Editing a minibinder against an Ap4A hydrolase

The target is a diadenosine tetraphosphate (Ap4A) hydrolase from Eubacteriales: MENCFYCEKSDKLNELMVKVIDLAYSDVYLIRNQNFPGRCVVAYKDHKRELFELEKQELIGFTEEVSLVTKVINDMFKADKMNYGIYGDGVPHLHYHIVPKKKDEYCWGAPFSLTGNDNYLEETELQDRAAKIRSEIQKGR

The starting binder has 65 residues: SEEERRIVREGLKKVRHAKARVAEMYVLGQINHEEFERRWSELKAVQEKLNGGDAAAYAELMRLI

Predicted complex (target, then binder):
């Protein structure tokens, strides 16, 4: 709980990403560094570390929400392929990075990088993007 | 002045990016929690000076990043 980015929902988290929507099993955020346009984080709502810690219904619900968010991002940003990653070495709270990739753009043909190709959006532009994503998620529920 | 306001705006942009970079290092496990908190606090202090219009804080920022 303590010292967890996603549990504390602190100023630190807000400096990295903005909340898109709260779902039944997850919190969805839009990363401020849009190094891949549309890149989001889908964090499990409670402090769990690993997928295997989830009960069956929790795992299904979480994964369905990941799928929903991923579909929305895929369509909005016209991805050629979606990439997924769970990287908890520093912050172990279970969360997916959802990364839309396009042919011949950053990291095509290789694993995506969480860094590089920086594109830090201004607050108003980021909030507008988050609002559009939220609207599309709500339509797909 | 105009020049001071420009320096403050540029500094605020740079400090926001620096804070994001430090947090990414922490998320990736490249720095521990104590080091993350230390770097974050230093950048936050500079950010507060810039938010107050202190253009001299830009030089402090450059020494941190």
């Amino acid at each position: 709980m303590e010292n967890c980015f996603y549990c504390e929902k602190s100023d630190k988290l807000n400096e990295l990403m903005v909340k898109v929507i709260d779902l039944a099993y997850s919190d969805v955020y839009l990363i401020r560094n849009q190094n891949f346009p549309g890149r989001c984080v889908v964090a499990y709502k409670d402090h769990k570390r690993e997928l295997f810690e989830l009960e069956k219904q929790e795992l299904i619900g979480f994964t369905e929400e990941v799928s929903l968010v991923t579909k929305v991002i895929n369509d909005m940003f016209k991805a050629d392929k979606m990439n997924y990653g769970i990287y908890g070495d520093g912050v172990p709270h279970l969360h997916y990075h959802i990364v839309p990739k396009k042919k011949d753009e950053y990291c095509w043909g290789a694993p995506f990088s969480l860094t590089g190709n920086d594109n830090y959006l201004e607050e108003t532009e980021l909030q507008d993007r988050a609002a559009k994503i939220r609207s599309e998620i709500q339509k797909g529920r | 002045s105009e020049e001071e306001r420009r320096i403050v705006r540029e500094g605020l942009k740079k400090v926001r990016h620096a804070k994001a970079r430090v947090a990414e290092m922490y998320v990736l496990g490249q720095i521990n929690h104590e080091e993350f908190e230390r770097r974050w606090s230093e950048l936050k202090a500079v950010q507060e000076k810039l938010n107050g219009g202190d253009a001299a804080a830009y030089a402090e920022l450059m020494r941190l990043i």

Two binder helices meet the target. The first runs past target Glu15 and Leu16 and the loops carrying Gly90, Val91, Leu114, Asp118 and Tyr120, while the second faces target Asn3, Lys12 and Glu15. All structures and binding changes here are computed, not measured. Each mutant is compared with the parent, the best design so far, and its edits are dropped unless it becomes the new parent.

The first mutant changes Tyr26 to Asp, Glu37 to Gln and Lys44 to Gly. Tyr26 lies against target Phe5 and Val91, Glu37 pairs with target Lys12, and Lys44 has no lasting partner. The edits are predicted to destabilize the complex. The model cannot place this binder reliably, perhaps because an aromatic contact and a salt bridge disappear together.

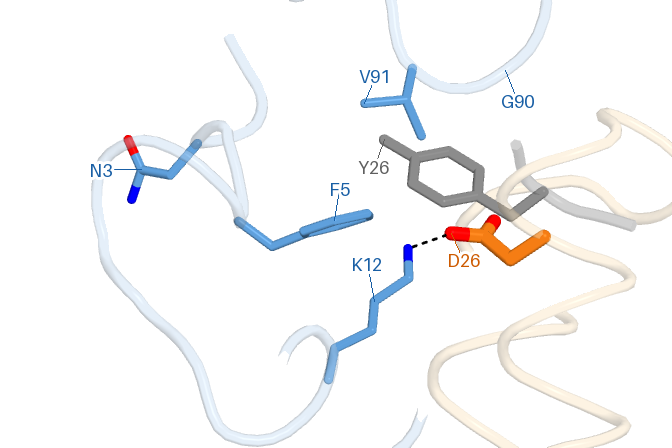
Tyr26 to Asp near target Phe5 and Val91, with the old side chain gray, the new one orange and target residues blue. In every panel, a dashed line is a polar contact in that particular model; the discussion ignores those that don't recur across predictions.

Next come Val27 to Thr and, in the binder's loop, Gly29 to Gln. Val27 touches target Val91 and shares a backbone hydrogen bond with Gly90, while Gly29 grazes target Asp89 and Gly90. This mutant is less likely to bind, by the model. Its placement is uncertain, leaving no contacts to explain why.

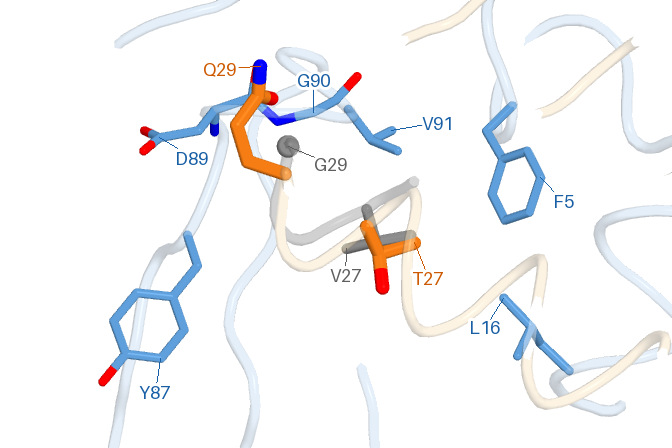
Val27 to Thr and Gly29 to Gln, with target Asp89, Gly90 and Val91.

Arg21 to Lys, Ala23 to Gly and Tyr26 to Phe alter contacts with target Asp118, Leu16 and the Phe5/Val91 pair, respectively. Predicted stability is about unchanged. Lys21 keeps the salt bridge and Phe26 the packing, though Gly23 only brushes Leu16. The tyrosine's hydroxyl seems dispensable here.

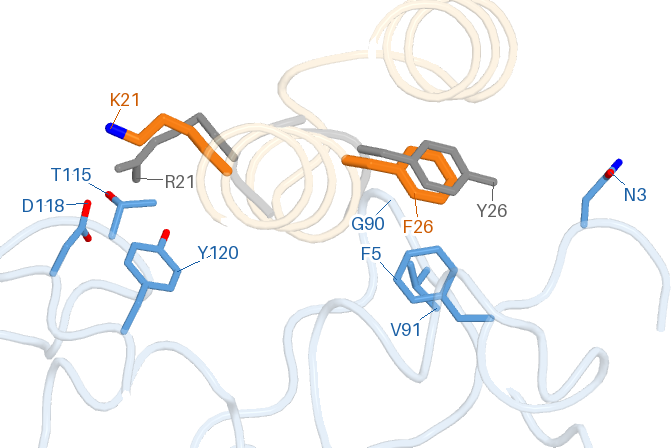
Tyr26 to Phe and Arg21 to Lys, with target Phe5, Val91 and Asp118.

Ala20 to Phe and Val27 to Asp change first-helix residues touching target Tyr120 and the Gly90/Val91 loop. The pair is predicted to stabilize the complex and gives a new parent. Phe20 spreads across target Leu16, Ile31, Arg32, Asn33 and Tyr120, and Asp27 adds a backbone hydrogen bond to Val91. Fuller packing or a better anchored loop could be responsible.

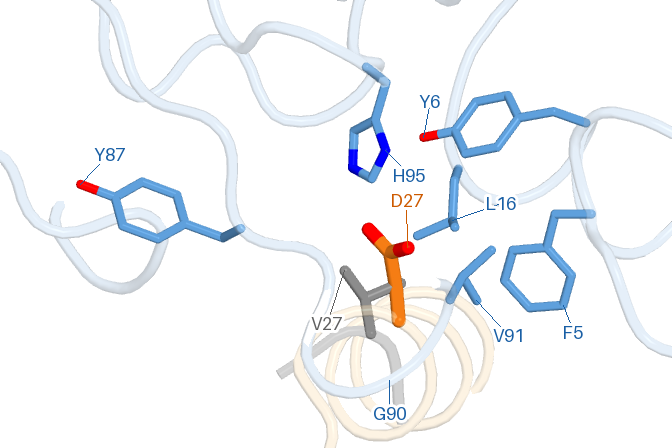
Val27 to Asp among target Gly90, Val91 and His95.

Glu24 to Trp replaces a first-helix residue that only skims target Leu16, Arg39, Leu114 and Thr115. By the model, this mutant is more likely to bind, and it becomes the parent. The indole contacts target Met17, Ile31, His97, Leu114 and Thr115, although binder Phe20 loses Leu16 and Arg32. This largely nonpolar pocket probably suits a hydrophobic group better than a carboxylate.

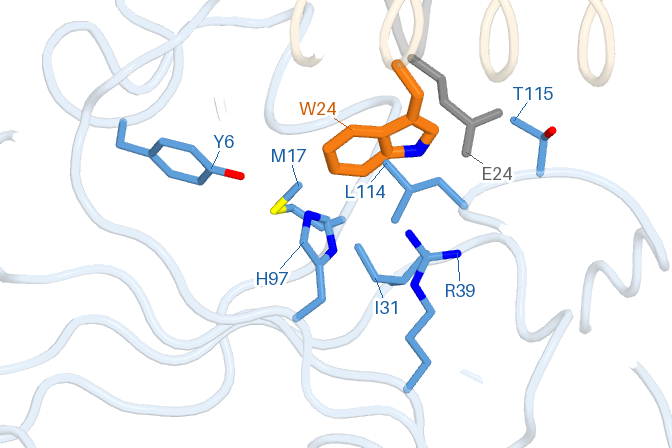
Glu24 to Trp among target Met17, Ile31, His97, Leu114 and Thr115.

Gln47 to Lys alters a second-helix residue without a regular partner. The predicted complex is about as stable as before, and the lysine finds no partner either.

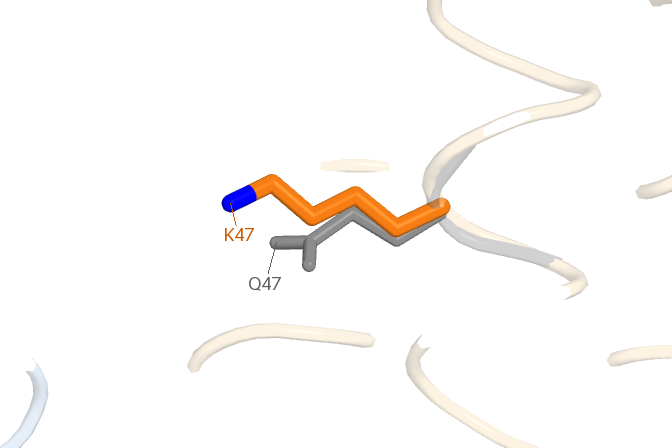
Gln47 to Lys, with no target residue close enough to draw.

His17 to Arg changes a first-helix residue that hydrogen-bonds to target Asp118 and rests against it and Tyr120. The mutant is about equally likely to bind, by the model. Arginine makes a salt bridge with Asp118 but leaves Tyr120, apparently an even trade.

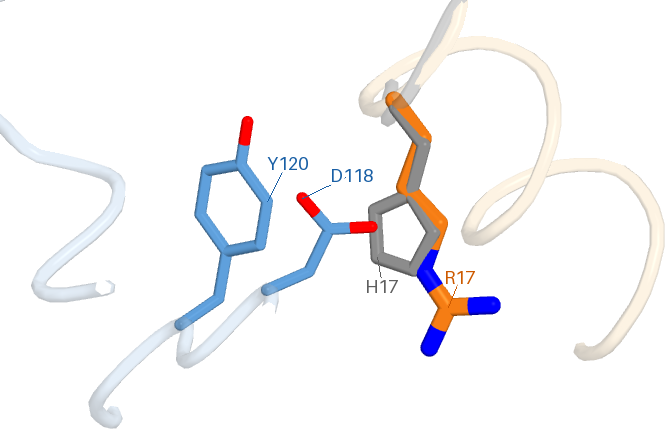
His17 to Arg beside target Asp118 and Tyr120.

Arg21 to Gln, Tyr26 to Leu and Asp27 to Tyr come together. Arg21 now touches target Thr115, and Tyr26 adds a bond to the target's Asn3 backbone to its usual packing. Asp27 hydrogen-bonds to target His95 and the backbone from Asp89 to Val91. The model predicts strong destabilization. No dependable arrangement emerges, though disturbing the polar network around Asp27 is a plausible cause.

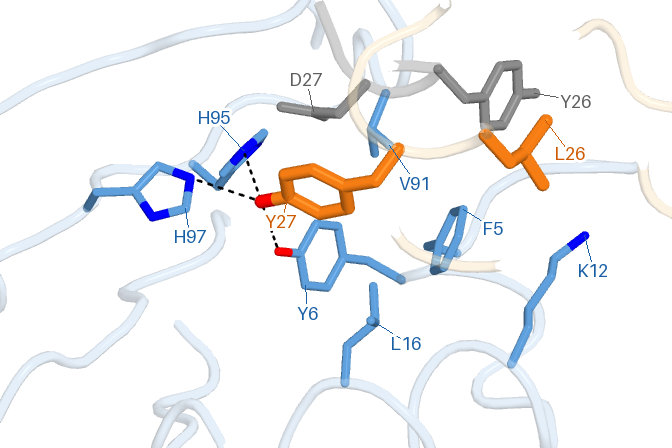
Asp27 to Tyr and Tyr26 to Leu, with target Phe5, Val91 and His95.

Ala45 to Glu adds charge on the second helix, where alanine has no consistent target contact. Predicted stability holds level. The glutamate also stays clear of the interface.

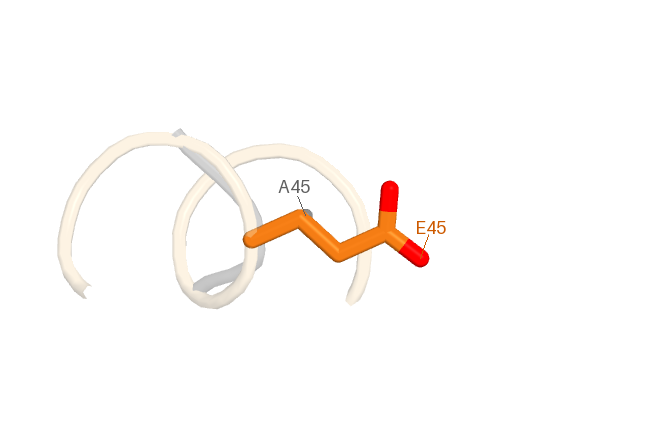
Ala45 to Glu, with no target residue within drawing range.

Tyr26 to Trp, Asp27 to Gly and Gly29 to Ala all sit along the target's Asp89 to Val91 loop. This mutant is much less likely to bind, by the model. Trp26 still covers target Phe5 and Val91, and Ala29 meets Asp89, but Gly27 keeps only the backbone bond to Gly90. Losing the His95 bond and loosening the loop may outweigh the packing.

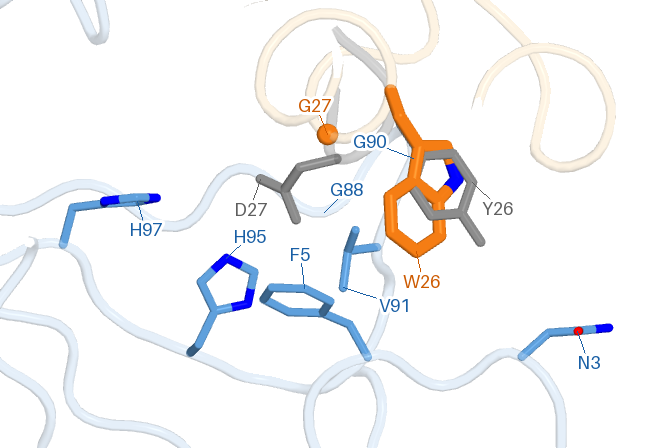
Asp27 to Gly and Tyr26 to Trp, with target Phe5, Gly90, Val91 and His95.

Phe36 to Trp enlarges a second-helix ring lying against target Phe5 and Lys12. The edit is predicted to destabilize the complex. Tryptophan has the same partners, so the contacts do not explain the result.

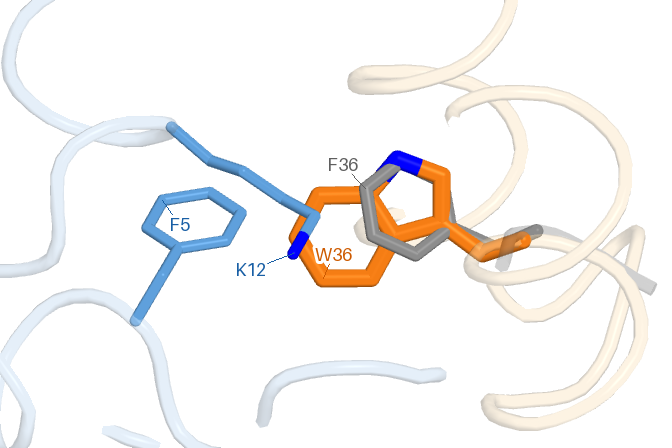
Phe36 to Trp beside target Phe5 and Lys12.

Ala23 to His and Asp27 to Phe put rings where the parent touches target Leu16 and bonds to His95 and the neighboring loop. Binding is far less likely, by the model. With no trustworthy structure, crowding and a lost histidine bond remain guesses.

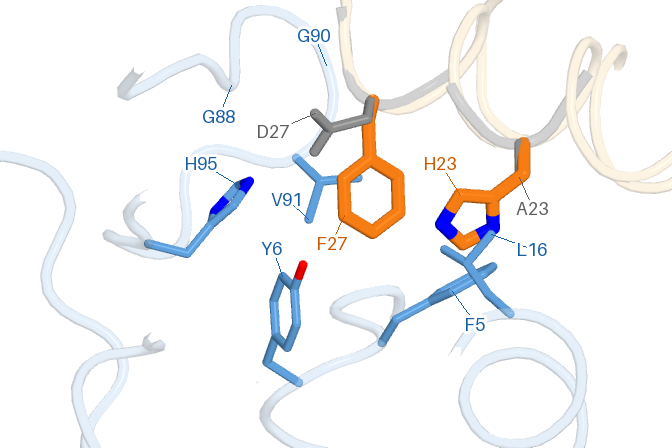
Asp27 to Phe and Ala23 to His, with target Leu16, Val91 and His95.

Lys19 to Ile, Asp27 to Glu and Glu37 to Lys change the partners of target Glu15, His95 and Lys12, respectively. Together they are predicted to destabilize the complex greatly. Glu27 retains His95 but loses target Val91, and both original salt bridges vanish, although binder Lys44 picks up Glu15. Placing lysine near target Lys12 may add repulsion.

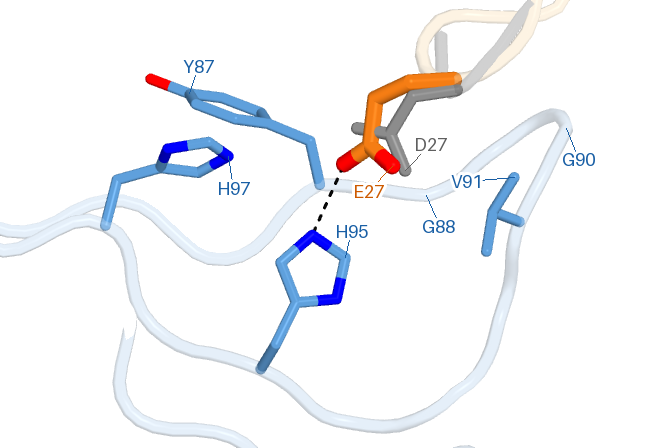
Asp27 to Glu near target Gly90, Val91 and His95.

His17 to Arg returns with Trp24 to Met and Asn32 to Ser. His17 contacts target Asp118 and Tyr120, Trp24 fills the pocket by target Leu114, and Asn32, in the binder's loop, has no stable partner. The combination is predicted to stabilize the complex and becomes the parent. Arg17 pairs with Asp118, Met24 touches just Leu114 and Thr115, and Ser32 stays free. Binder Asp27 gains a bond to target His97, and Trp40 reaches target Leu16. Since Arg17 alone was neutral, the slimmer methionine may be giving Asp27 room, but its effect is not isolated.

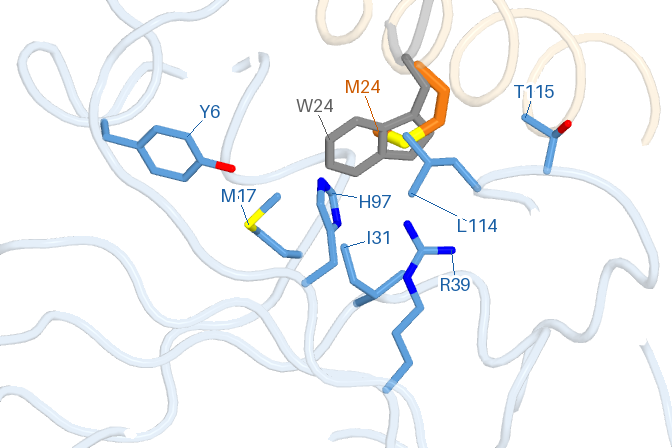
Trp24 to Met among target His97, Leu114 and Thr115.

The next edits are Arg16 to Leu, Tyr26 to Phe and Glu37 to Arg. Arg16 touches target Tyr120 near the like-charged Arg32, Tyr26 covers target Phe5 and Val91, and Glu37 pairs with target Lys12. The model finds this mutant much less likely to bind. Leu16 keeps Tyr120, Phe26 shifts from Phe5 to Gly90, and Arg37 merely grazes target Asn3. Phe26 was tolerated earlier, which casts suspicion on the charge reversal.

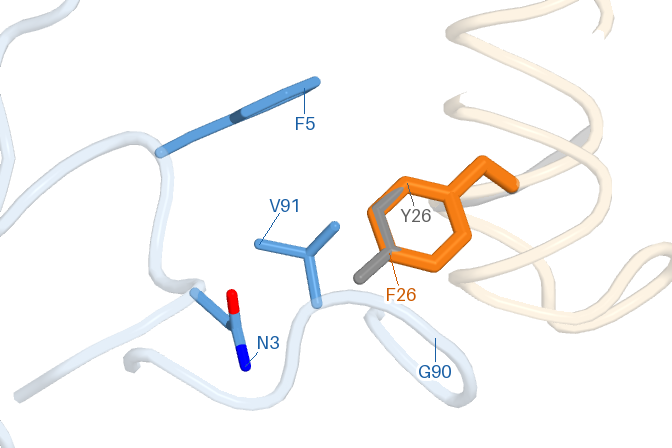
Tyr26 to Phe near target Phe5, Gly90 and Val91.

Met24 to Tyr and His33 to Lys alter the contact with target Leu114 and Thr115 and a second-helix hydrogen bond to target Asn3. A large destabilization is predicted. Both new residues keep those partners, and Tyr24 even bonds to target Arg39. Binder Arg17 loses packing against target Asp118, but that hardly explains so large a drop.

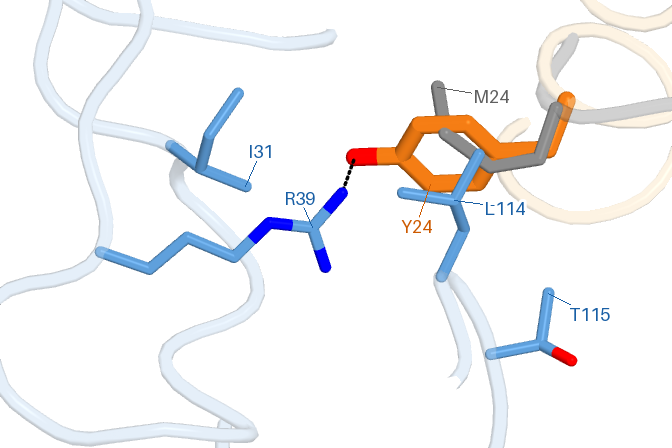
Met24 to Tyr among target Arg39, Leu114 and Thr115.

Phe20 to Val and His33 to Leu replace a ring against target Ile31, Asn33 and Thr115, and the partner of target Asn3. The mutant is far less likely to bind, by the model. Its position is unresolved, but valine would offer less surface, and leucine's side chain cannot hydrogen-bond.

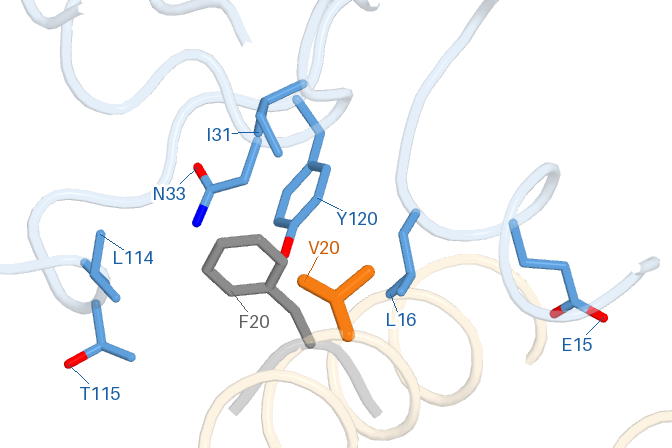
Phe20 to Val near target Ile31, Asn33 and Thr115.

Phe20 to Tyr, Phe36 to Leu and Glu37 to Lys change the ring by target Ile31, the ring by target Phe5 and Lys12, and the salt bridge to Lys12. The complex is predicted to be much less stable. Tyr20 adds bonds to target Arg39 and the Leu114 backbone, but positions 36 and 37 both release Lys12, and Asp27 loses target His97. Those losses probably outweigh the new bonds.

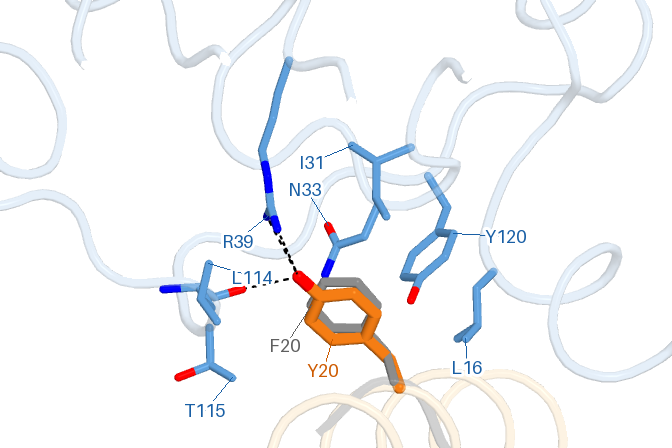
Phe20 to Tyr among target Ile31, Arg39 and Leu114.

Arg16 to Lys, Ala23 to Tyr and Asp27 to Phe change the contacts with target Tyr120, Leu16 and the two histidines, respectively. By the model, binding becomes much less likely. Lys16 keeps Tyr120, Tyr23 adds target Phe5, and Phe27 packs widely, including against His95 and His97, but cannot hydrogen-bond to them. Binder Phe20 loses target Ile31, suggesting that the added bulk shifts the fit.

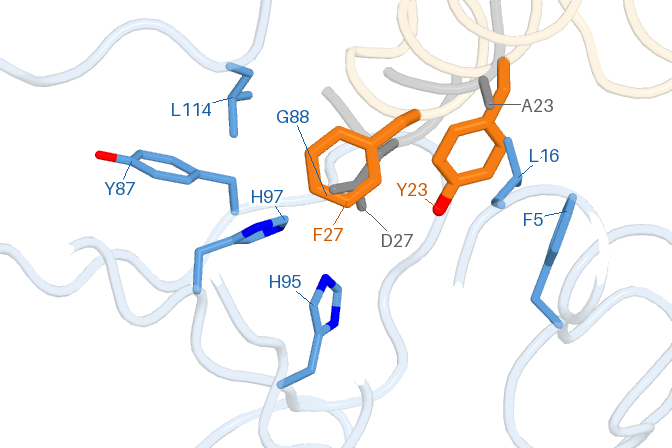
Asp27 to Phe and Ala23 to Tyr, with target Phe5, Leu16, His95 and His97.

The best design carries Arg17, Phe20, Met24, Asp27 and Ser32. It is far more likely to bind than the start, by the model, and its interface is confidently predicted: SEEERRIVREGLKKVRRAKFRVAMMYDLGQISHEEFERRWSELKAVQEKLNGGDAAAYAELMRLI

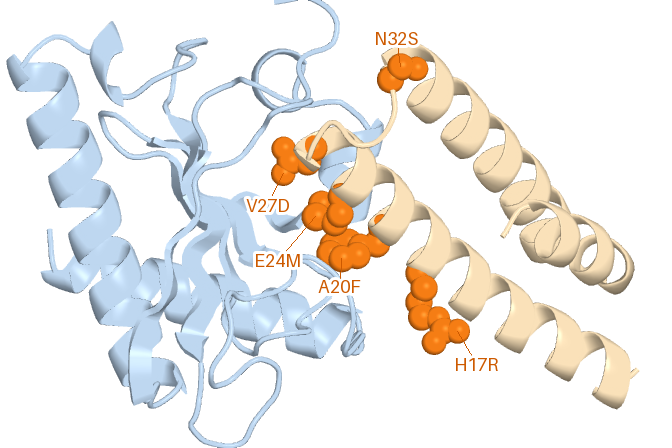
The final complex, with the target pale blue, the binder pale orange and side chains changed from the start as orange spheres.

The predictions favor a first helix with Phe20 against target Ile31, Asn33 and Thr115, a hydrophobic residue such as Met24 by target Leu114, and an aromatic residue at 26 over target Phe5 and Val91. Beside these, Asp27 bonds to target His95 and His97 while its backbone holds the Asp89/Gly90 loop. Binder position 17 accepts histidine or arginine opposite target Asp118. On the second helix, the predictions favor keeping His33 at target Asn3, and Phe36, Glu37 and Trp40 around target Lys12, while positions 45 and 47 tolerate the charges tried.

Tryptophan at 36 is disfavored on its own. Other things to avoid, inferred only from combined edits, are replacing Asp27 or His33, putting a ring at 23, and placing positive charge at 37. Extra contacts do not by themselves improve predicted binding, so added bulk should leave these polar pairings intact.